How does an antibody grip a surface that mixes greasy side chains with charges and backbone groups? This site offers methionine, leucine and histidine in a helix, tryptophan and glutamate on strands, and arginine in a loop. Covering the nonpolar parts pays, but any polar group stripped of water needs a new partner.

The target is a bacterial glyoxalase-like domain-containing protein, and the binder is an antibody Fv. Every structure and outcome here comes from a predictive model, and no binding has been measured.

The target sequence: MTQVARRMGAVFVDRCSQSWIVRDPDGNFWILPSAADGWRRRQPYDADKSDHLEPVPAHYRTMLGLPF

The starting antibody: VH: QVQLVQSGAEVKKPGESVKVSCKASGYISDSAFFHWVRQAPGQGLEWMGWIRPVSGITQYNEKFKGRVTITADKSTSTAYMELSSLRSEDTAVYYCARLLLYLQYWGQGTTVTVSS VL: DIQMTQSPSSLSASVGDRVTITCKASQNVYKYLAWYQQKPGKAPKLLISSASSLQSGVPSRFSGSGSGTDFTLTISSLQPEDFATYFCQQYDEEPMTFGQGTKVEIK

Predicted structure:
């Protein structure tokens, strides 16, 4: 786990799929099917199979409507 | 593919208001929020704010001190930016955009000219 | 607000030249730095995000480097379609801010 991921909270972009990926406070990863209502419609994401998660700054949590 | 189409050019006098529209067409599920950015003639870009249309939540650049209002109509996939108490230094091209990390879409720009 | 200072403000170059543009942030922005290309009458086009991550479809002659406060955009061999204005932009915190731009002109 990188220092950037801890500091910037739990939002990433998967560089290959260009999808929003979220790590919740319990450490589970989720893919958001859209930015509009994605947290409610989230699906499990297998972080062990991803080489290209790019962290984004914490203000993206508000932009995506995350509860954390 | 997503297109952002903005309303046409405006000519205004100081003290008036302008309201620019930005309609998203095509696939819009990742258009959860719109940014507004302006560019004065021969100058750099200046971020004005964003809106998340589903919730109506906004964030604004404090430089505009309550003169800017960003709204959205999710039923028509349209965002609006209204700038009040116009001054000559508000003359600029106004862009709506989705400034996501890997997915960026920009409108064509709306020229607003403020002159007496 | 984070100030972004680009240099040079303009430069003249020939096709085939190596071009380097620098961007300095007034505080640490980590790697949350993007580079844009803008041609007259057009909206900006994203070239690079995360300081060095090339956007899909952008030619490999473009590269970015740096972290913290000092960043560089390099065009290894300038092409005719590269004559444009280039902007850096930090997205570490709001308000997101842009450099004033570097105009790359034909010599």
């Amino acid at each position: 786990m990188t220092q950037v991921a801890r500091r910037m909270g739990a939002v990433f972009v998967d560089r290959c799929s260009q999808s929003w990926i979220v790590r919740d406070p319990d450490g589970n990863f989720w893919i958001l099917p859209s930015a509009a209502d994605g947290w409610r419609r989230r699906q499990p994401y297998d972080a062990d199979k991803s080489d290209h998660l790019e962290p984004v700054p914490a203000h993206y949590r508000t932009m995506l409507g995350l509860p954390f | 593919q997503v297109q952002l189409v903005q309303s046409g050019a405006e000519v205004k006098k100081p003290g008036e208001s302008v309201k620019v529209s930005c309609k998203a067409s095509g696939y819009i599920s990742d258009s959860a929020f719109f940014h507004w950015v302006r560019q004065a003639p021969g100058q750099g870009l200046e971020w004005m704010g964003w809106i998340r249309p589903v919730s109506g939540i906004t964030q604004y650049n404090e430089k505009f001190k309550g003169r800017v209002t960003i709204t959205a109509d999710k039923s028509t996939s349209t965002a609006y930016m209204e700038l009040s108490s116009l001054r000559s230094e508000d003359t600029a091209v106004y862009y709506c955009a989705r400034l996501l990390l890997y997915l960026q879409y920009w409108g064509q720009g709306t020229t607003v000219t403020v002159s007496s | 607000d984070i100030q972004m200072t680009q240099s040079p403000s303009s430069l003249s170059a020939s096709v085939g030249d190596r071009v380097t543009i620098t961007c300095k942030a007034s505080q640490n922005v980590y790697k949350y730095l993007a580079w844009y290309q803008q041609k007259p009458g057009k909206a900006p086009k994203l070239l690079i995000s995360s300081a060095s991550s090339l956007q899909s479809g952008v030619p490999s002659r473009f590269s970015g480097s740096g972290s913290g406060t000092d960043f560089t955009l390099t065009i290894s061999s300038l092409q005719p379609e590269d004559f444009a204005t280039y902007f850096c932009q930090q997205y570490d915190e709001e308000p997101m801010t842009f450099g004033q731009g570097t105009k790359v002109e034909i010599k």

Numbering runs sequentially along each chain. Antibody residues are labelled heavy or light, and we judge each step against the incumbent, the best design so far.

We begin with heavy S31N, in CDR-H1, which is predicted to be helpful. The serine has no lasting contact. The asparagine hydrogen-bonds to target S34 and the backbone of target Q18, packs against target W20, and bonds to that residue through its own backbone. Its longer amide, both donor and acceptor, plausibly bridges groups that serine cannot reach. The pose shifts, bringing heavy F33 onto target W20 and costing heavy R52 its bonds to the helix backbone. We keep the mutation.

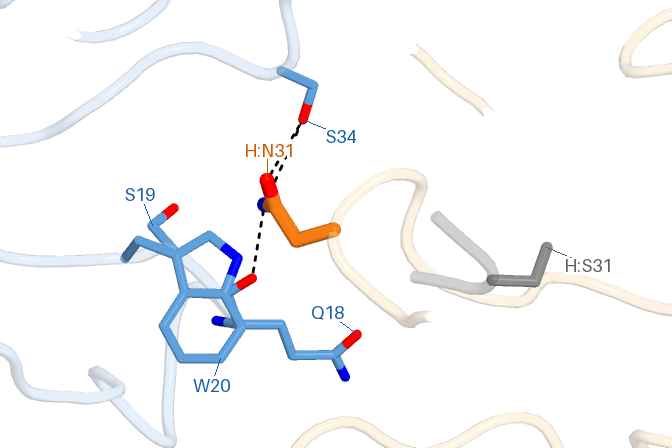
Heavy S31N beside target Q18, W20 and S34, with the old binder laid onto the new pose, the old side chain gray, the new one orange and target residues blue. Here and below, any dashes link polar atoms that lie close in one sampled model; the discussion ignores those that don't recur across predictions.

Next come heavy S55T, in CDR-H2, and light S49H, in the framework. Together they are predicted to be helpful. The threonine rests on target A36 just as the serine does. The histidine, replacing a serine without steady contacts, hydrogen-bonds to target R15 and packs against target E54. That extra reach may explain the gain, though we cannot separate the two mutations. Both join the incumbent.

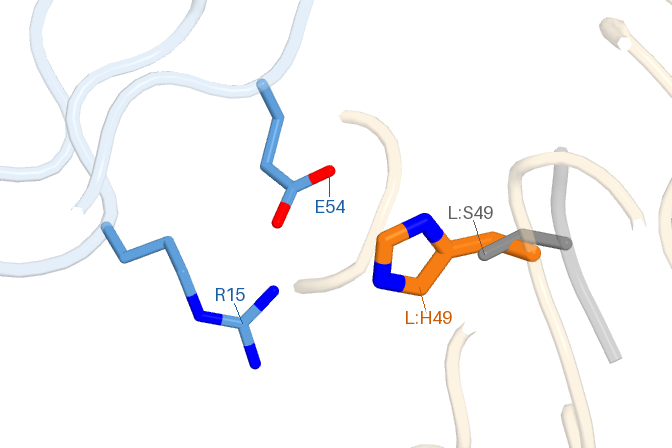
Light S49H with target R15 and E54.

For heavy D30T with light Y91P, the prediction is very harmful. In the incumbent, the aspartate only grazes target S34, while the tyrosine lies against target P57. The variant has no reliable pose, so we cannot read new contacts. Proline removes an aromatic ring and constrains the CDR-L3 backbone, which makes it a suspect, but only that.

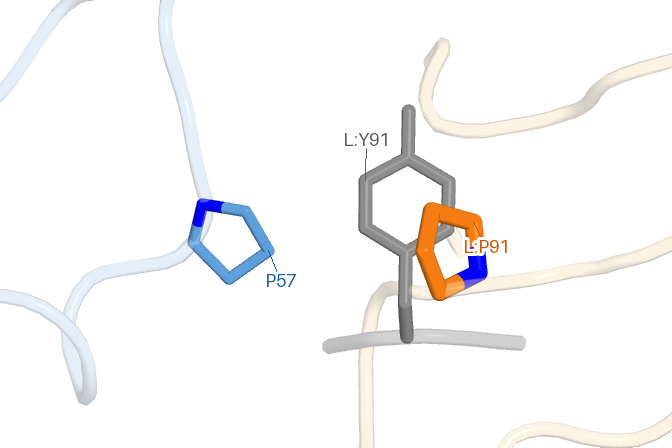
Light Y91P and target P57.

Now take heavy L101M and heavy Y102K, both in CDR-H3. The pair is predicted to be harmful. The methionine trades leucine's contact with target E54 for target V13 and V56. The tyrosine packs on target V13 and R15 and bonds to the arginine's backbone, whereas lysine brings a positive charge close to that arginine. Lost packing and repulsion are both likely costs.

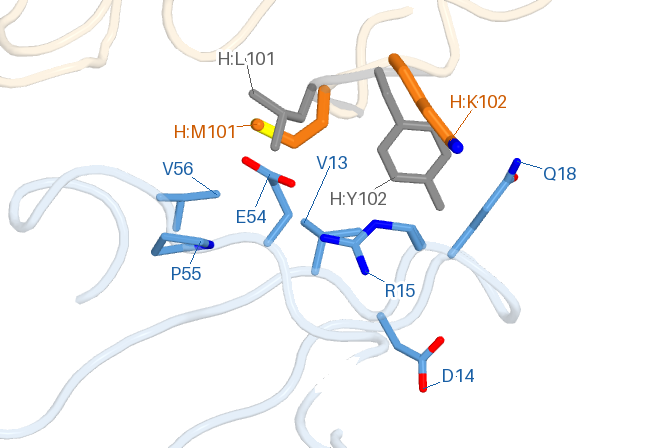
Heavy L101M and Y102K among target V13, R15, E54 and V56.

Heavy L103T with light Y91L is predicted to be harmful. The shorter threonine scarcely reaches target Q18, which the leucine covers. Light L91 makes a backbone hydrogen bond to target H59 but lacks the tyrosine's packing on target P57, and heavy Y102 loses contacts too. Aromatic faces sit well against proline rings, which may count against both replacements of light Y91.

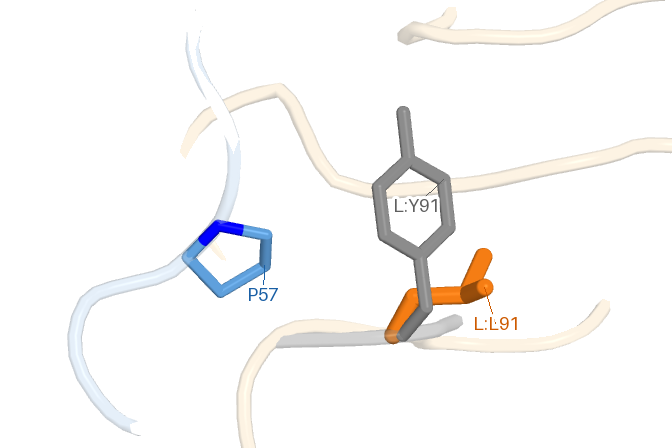
Light Y91L next to target P57.

The following step combines heavy R52Y and light E94S, and it is predicted to be very helpful. The arginine by now just packs on target L64. Tyrosine spans target W20, M63 and L64 and hydrogen-bonds to the tryptophan, so a ring with a polar tip seems to suit this largely nonpolar patch. In CDR-L3, the glutamate merely leans on target H59, while serine bonds to it through both side chain and backbone. Heavy F33 and W50 also gain helix contacts. The credit belongs to the pair, and both go forward.

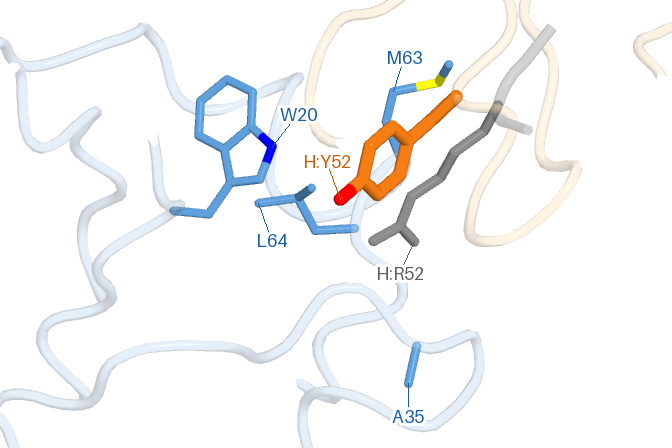
Heavy R52Y with target W20, M63 and L64.

What about light S94G alone? It is predicted to be harmful. Both of the serine's hydrogen bonds to target H59 vanish, and glycine hardly touches it. Losing the hydroxyl accounts for one bond, and a looser loop may account for the other.

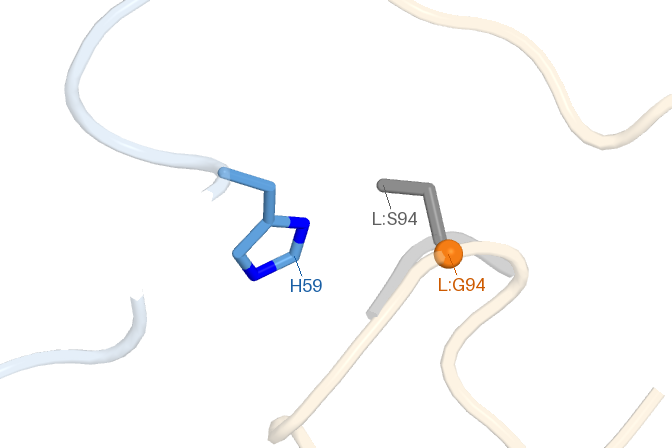
Light S94G beside target H59.

Heavy L101M returns, now with light Y32V, and the predicted effect is very harmful. The methionine leaves target E54 for target V56 and P57. Those are the very residues that light Y32 covers from CDR-L1, and valine only brushes the proline. Apparently methionine cannot make up for the missing ring, although we never see either mutation alone.

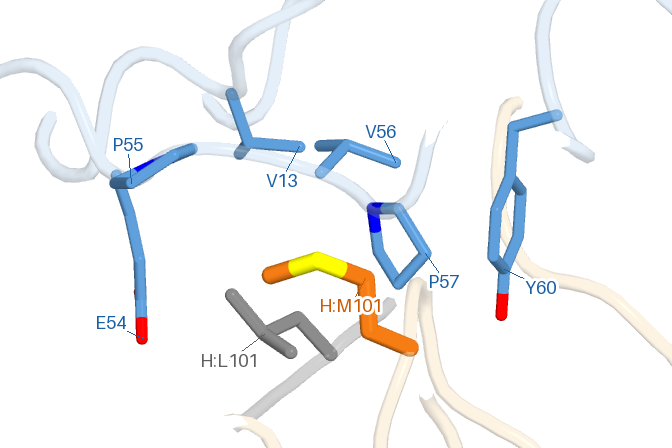
Heavy L101M near target E54, V56 and P57.

In CDR-H2, heavy Y52D with heavy T55N is predicted to be very harmful. No dependable pose emerges. At stake are the tyrosine's contacts with target W20, M63 and L64, along with the threonine, which in this incumbent packs on target L64 and bonds to the backbone of target M63. A short, charged aspartate is probably a poor substitute on such a greasy surface.

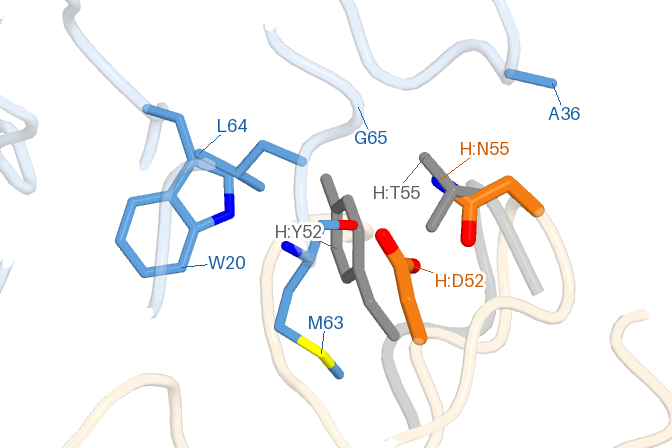
Heavy Y52D and T55N near target W20, M63 and L64, with the variant laid onto the earlier design's pose.

The prediction for heavy W50M, by itself, is harmful. Tryptophan covers target H59, Y60 and M63, and methionine retains only the last. Light S94 and M96 also let go of target H59, despite new contacts from heavy I57 and Q59. The broad indole seems to support the way both chains meet the helix.

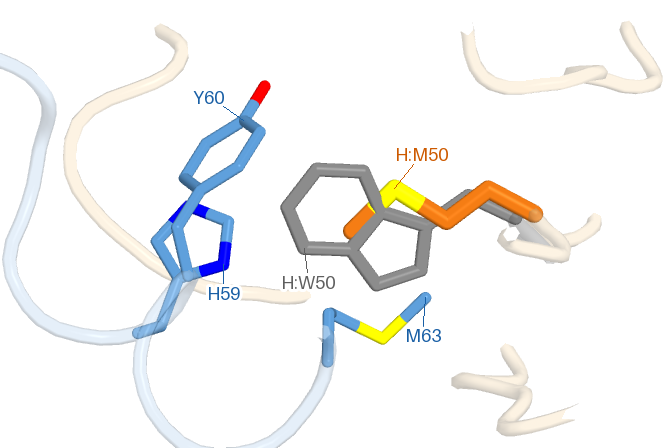
Heavy W50M against target H59, Y60 and M63.

Then we have heavy V54Y, which is predicted to be harmful. Valine and tyrosine both pack on target S34 and A35, so the larger ring finds no new partner. Meanwhile heavy Y52 loses its packing on target W20, suggesting that bulk here disturbs a neighbor.

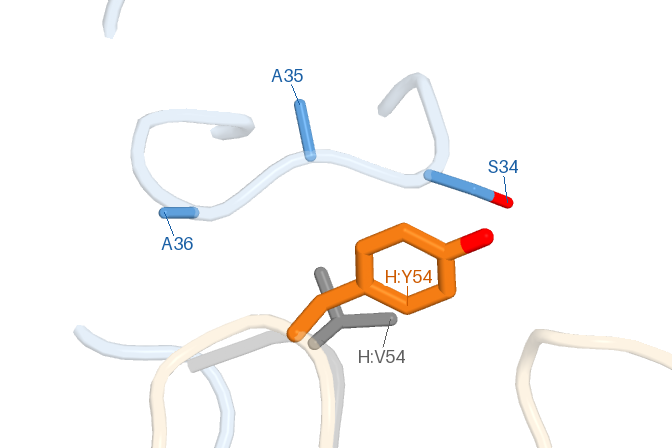
Heavy V54Y by target S34 and A35.

Pairing heavy Q59V with light E93T is predicted to be very harmful. The glutamine reaches target M63, and the shorter valine holds no steady contact. The glutamate's faint touch on target H59 disappears with threonine. Heavy F33 and Y52 both come off target L64 as well, so the cost may be spread along the helix.

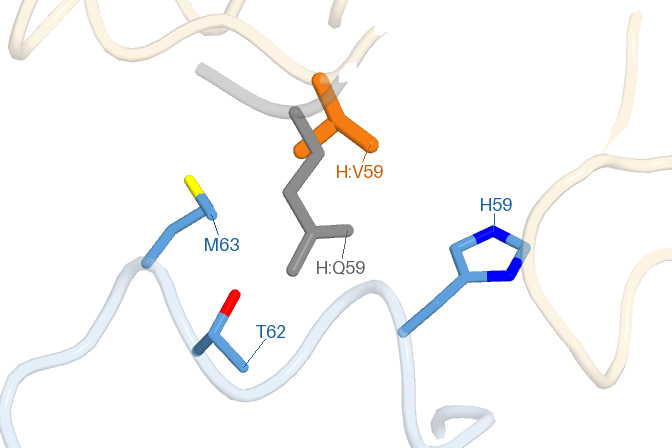
Heavy Q59V with target H59, T62 and M63.

Heavy F33Y and heavy T58S together give a very harmful prediction. Position 58 barely meets target M63 with either residue. The tyrosine keeps phenylalanine's contacts with target W20, Y60 and M63 but loses target L64, while heavy Q59 and light S94 each lose a helix contact. Perhaps the added hydroxyl fits badly in this nonpolar cluster, though the step does not isolate it.

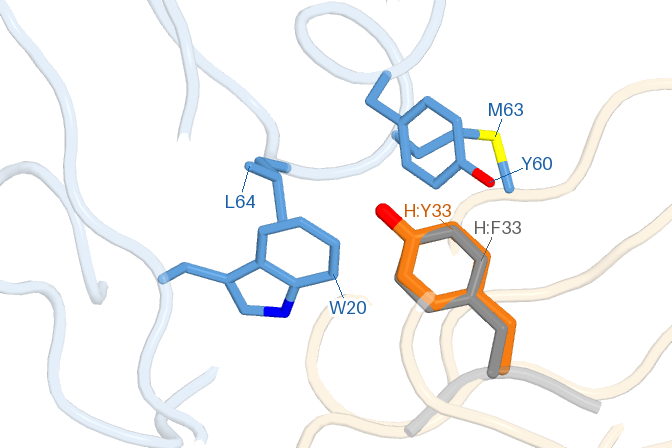
Heavy F33Y among target W20, Y60, M63 and L64.

Consider heavy I57L with light Y32R, a combination predicted to be very harmful. Leucine packs on target M63 as isoleucine does. Arginine stays on target P57 but gives up target V56, and heavy N31, F33 and Y52 each lose a contact. Like valine, it seems unable to cover what the tyrosine ring covers.

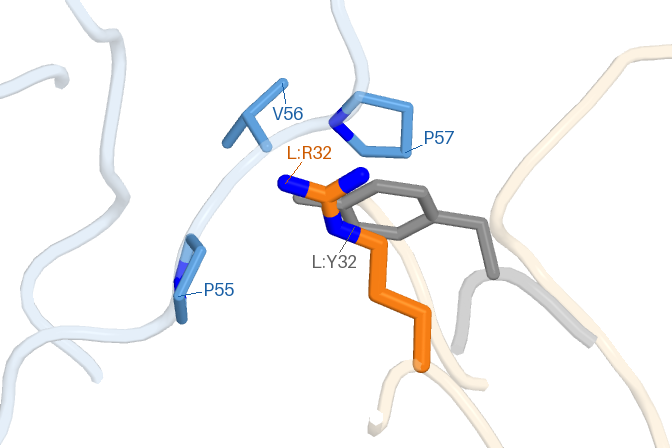
Light Y32R beside target V56 and P57.

Heavy I51T, on its own, is predicted to be harmful. Both residues hardly touch target M63, so the contacts do not explain this result.

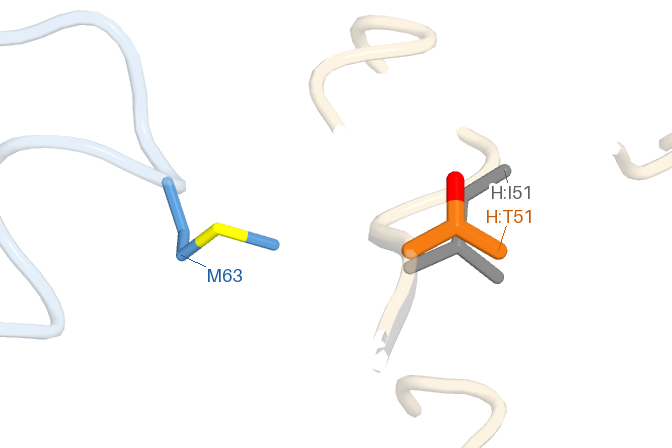
Heavy I51T near target M63.

The best design is therefore the incumbent carrying heavy S31N, R52Y and S55T with light S49H and E94S. It is predicted to be far better than the start, with a confidently modelled interface.

Its sequence: VH: QVQLVQSGAEVKKPGESVKVSCKASGYISDNAFFHWVRQAPGQGLEWMGWIYPVTGITQYNEKFKGRVTITADKSTSTAYMELSSLRSEDTAVYYCARLLLYLQYWGQGTTVTVSS VL: DIQMTQSPSSLSASVGDRVTITCKASQNVYKYLAWYQQKPGKAPKLLIHSASSLQSGVPSRFSGSGSGTDFTLTISSLQPEDFATYFCQQYDESPMTFGQGTKVEIK

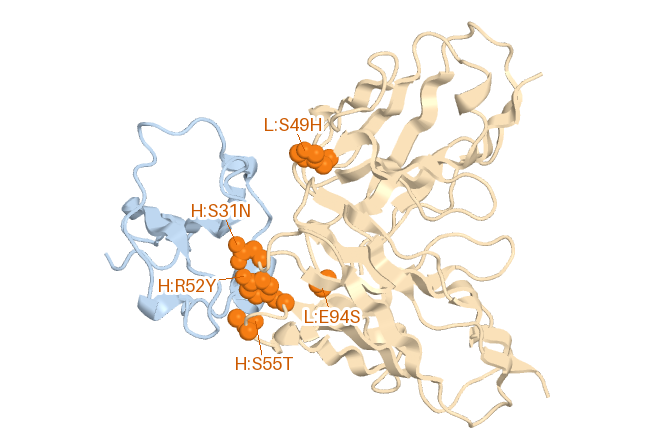
The final complex, with the target pale blue, the binder pale orange and side chains that differ from the start as orange spheres.

So what does this target want? The predictions favor an aromatic core, with heavy F33, W50 and Y52 covering target W20 and the helix residues H59, Y60, M63 and L64. Around that core they favor compact, neutral hydrogen-bonding side chains: heavy N31 for target Q18, W20 and S34, heavy T55 for the backbone of target M63, and light S94 for target H59. They also favor tyrosine at light 32 and 91, against target P57, and at heavy 102, against target V13 and R15, with enough length at heavy 59 and 103 to reach target M63 and Q18, respectively.

Remembering that many mutations come in pairs, the predictions argue against replacing those rings, adding charge or a further hydroxyl to the core, and placing a positive charge beside target R15. They also disfavor extra bulk at heavy 54, glycine at light 94, and threonine in place of heavy I51.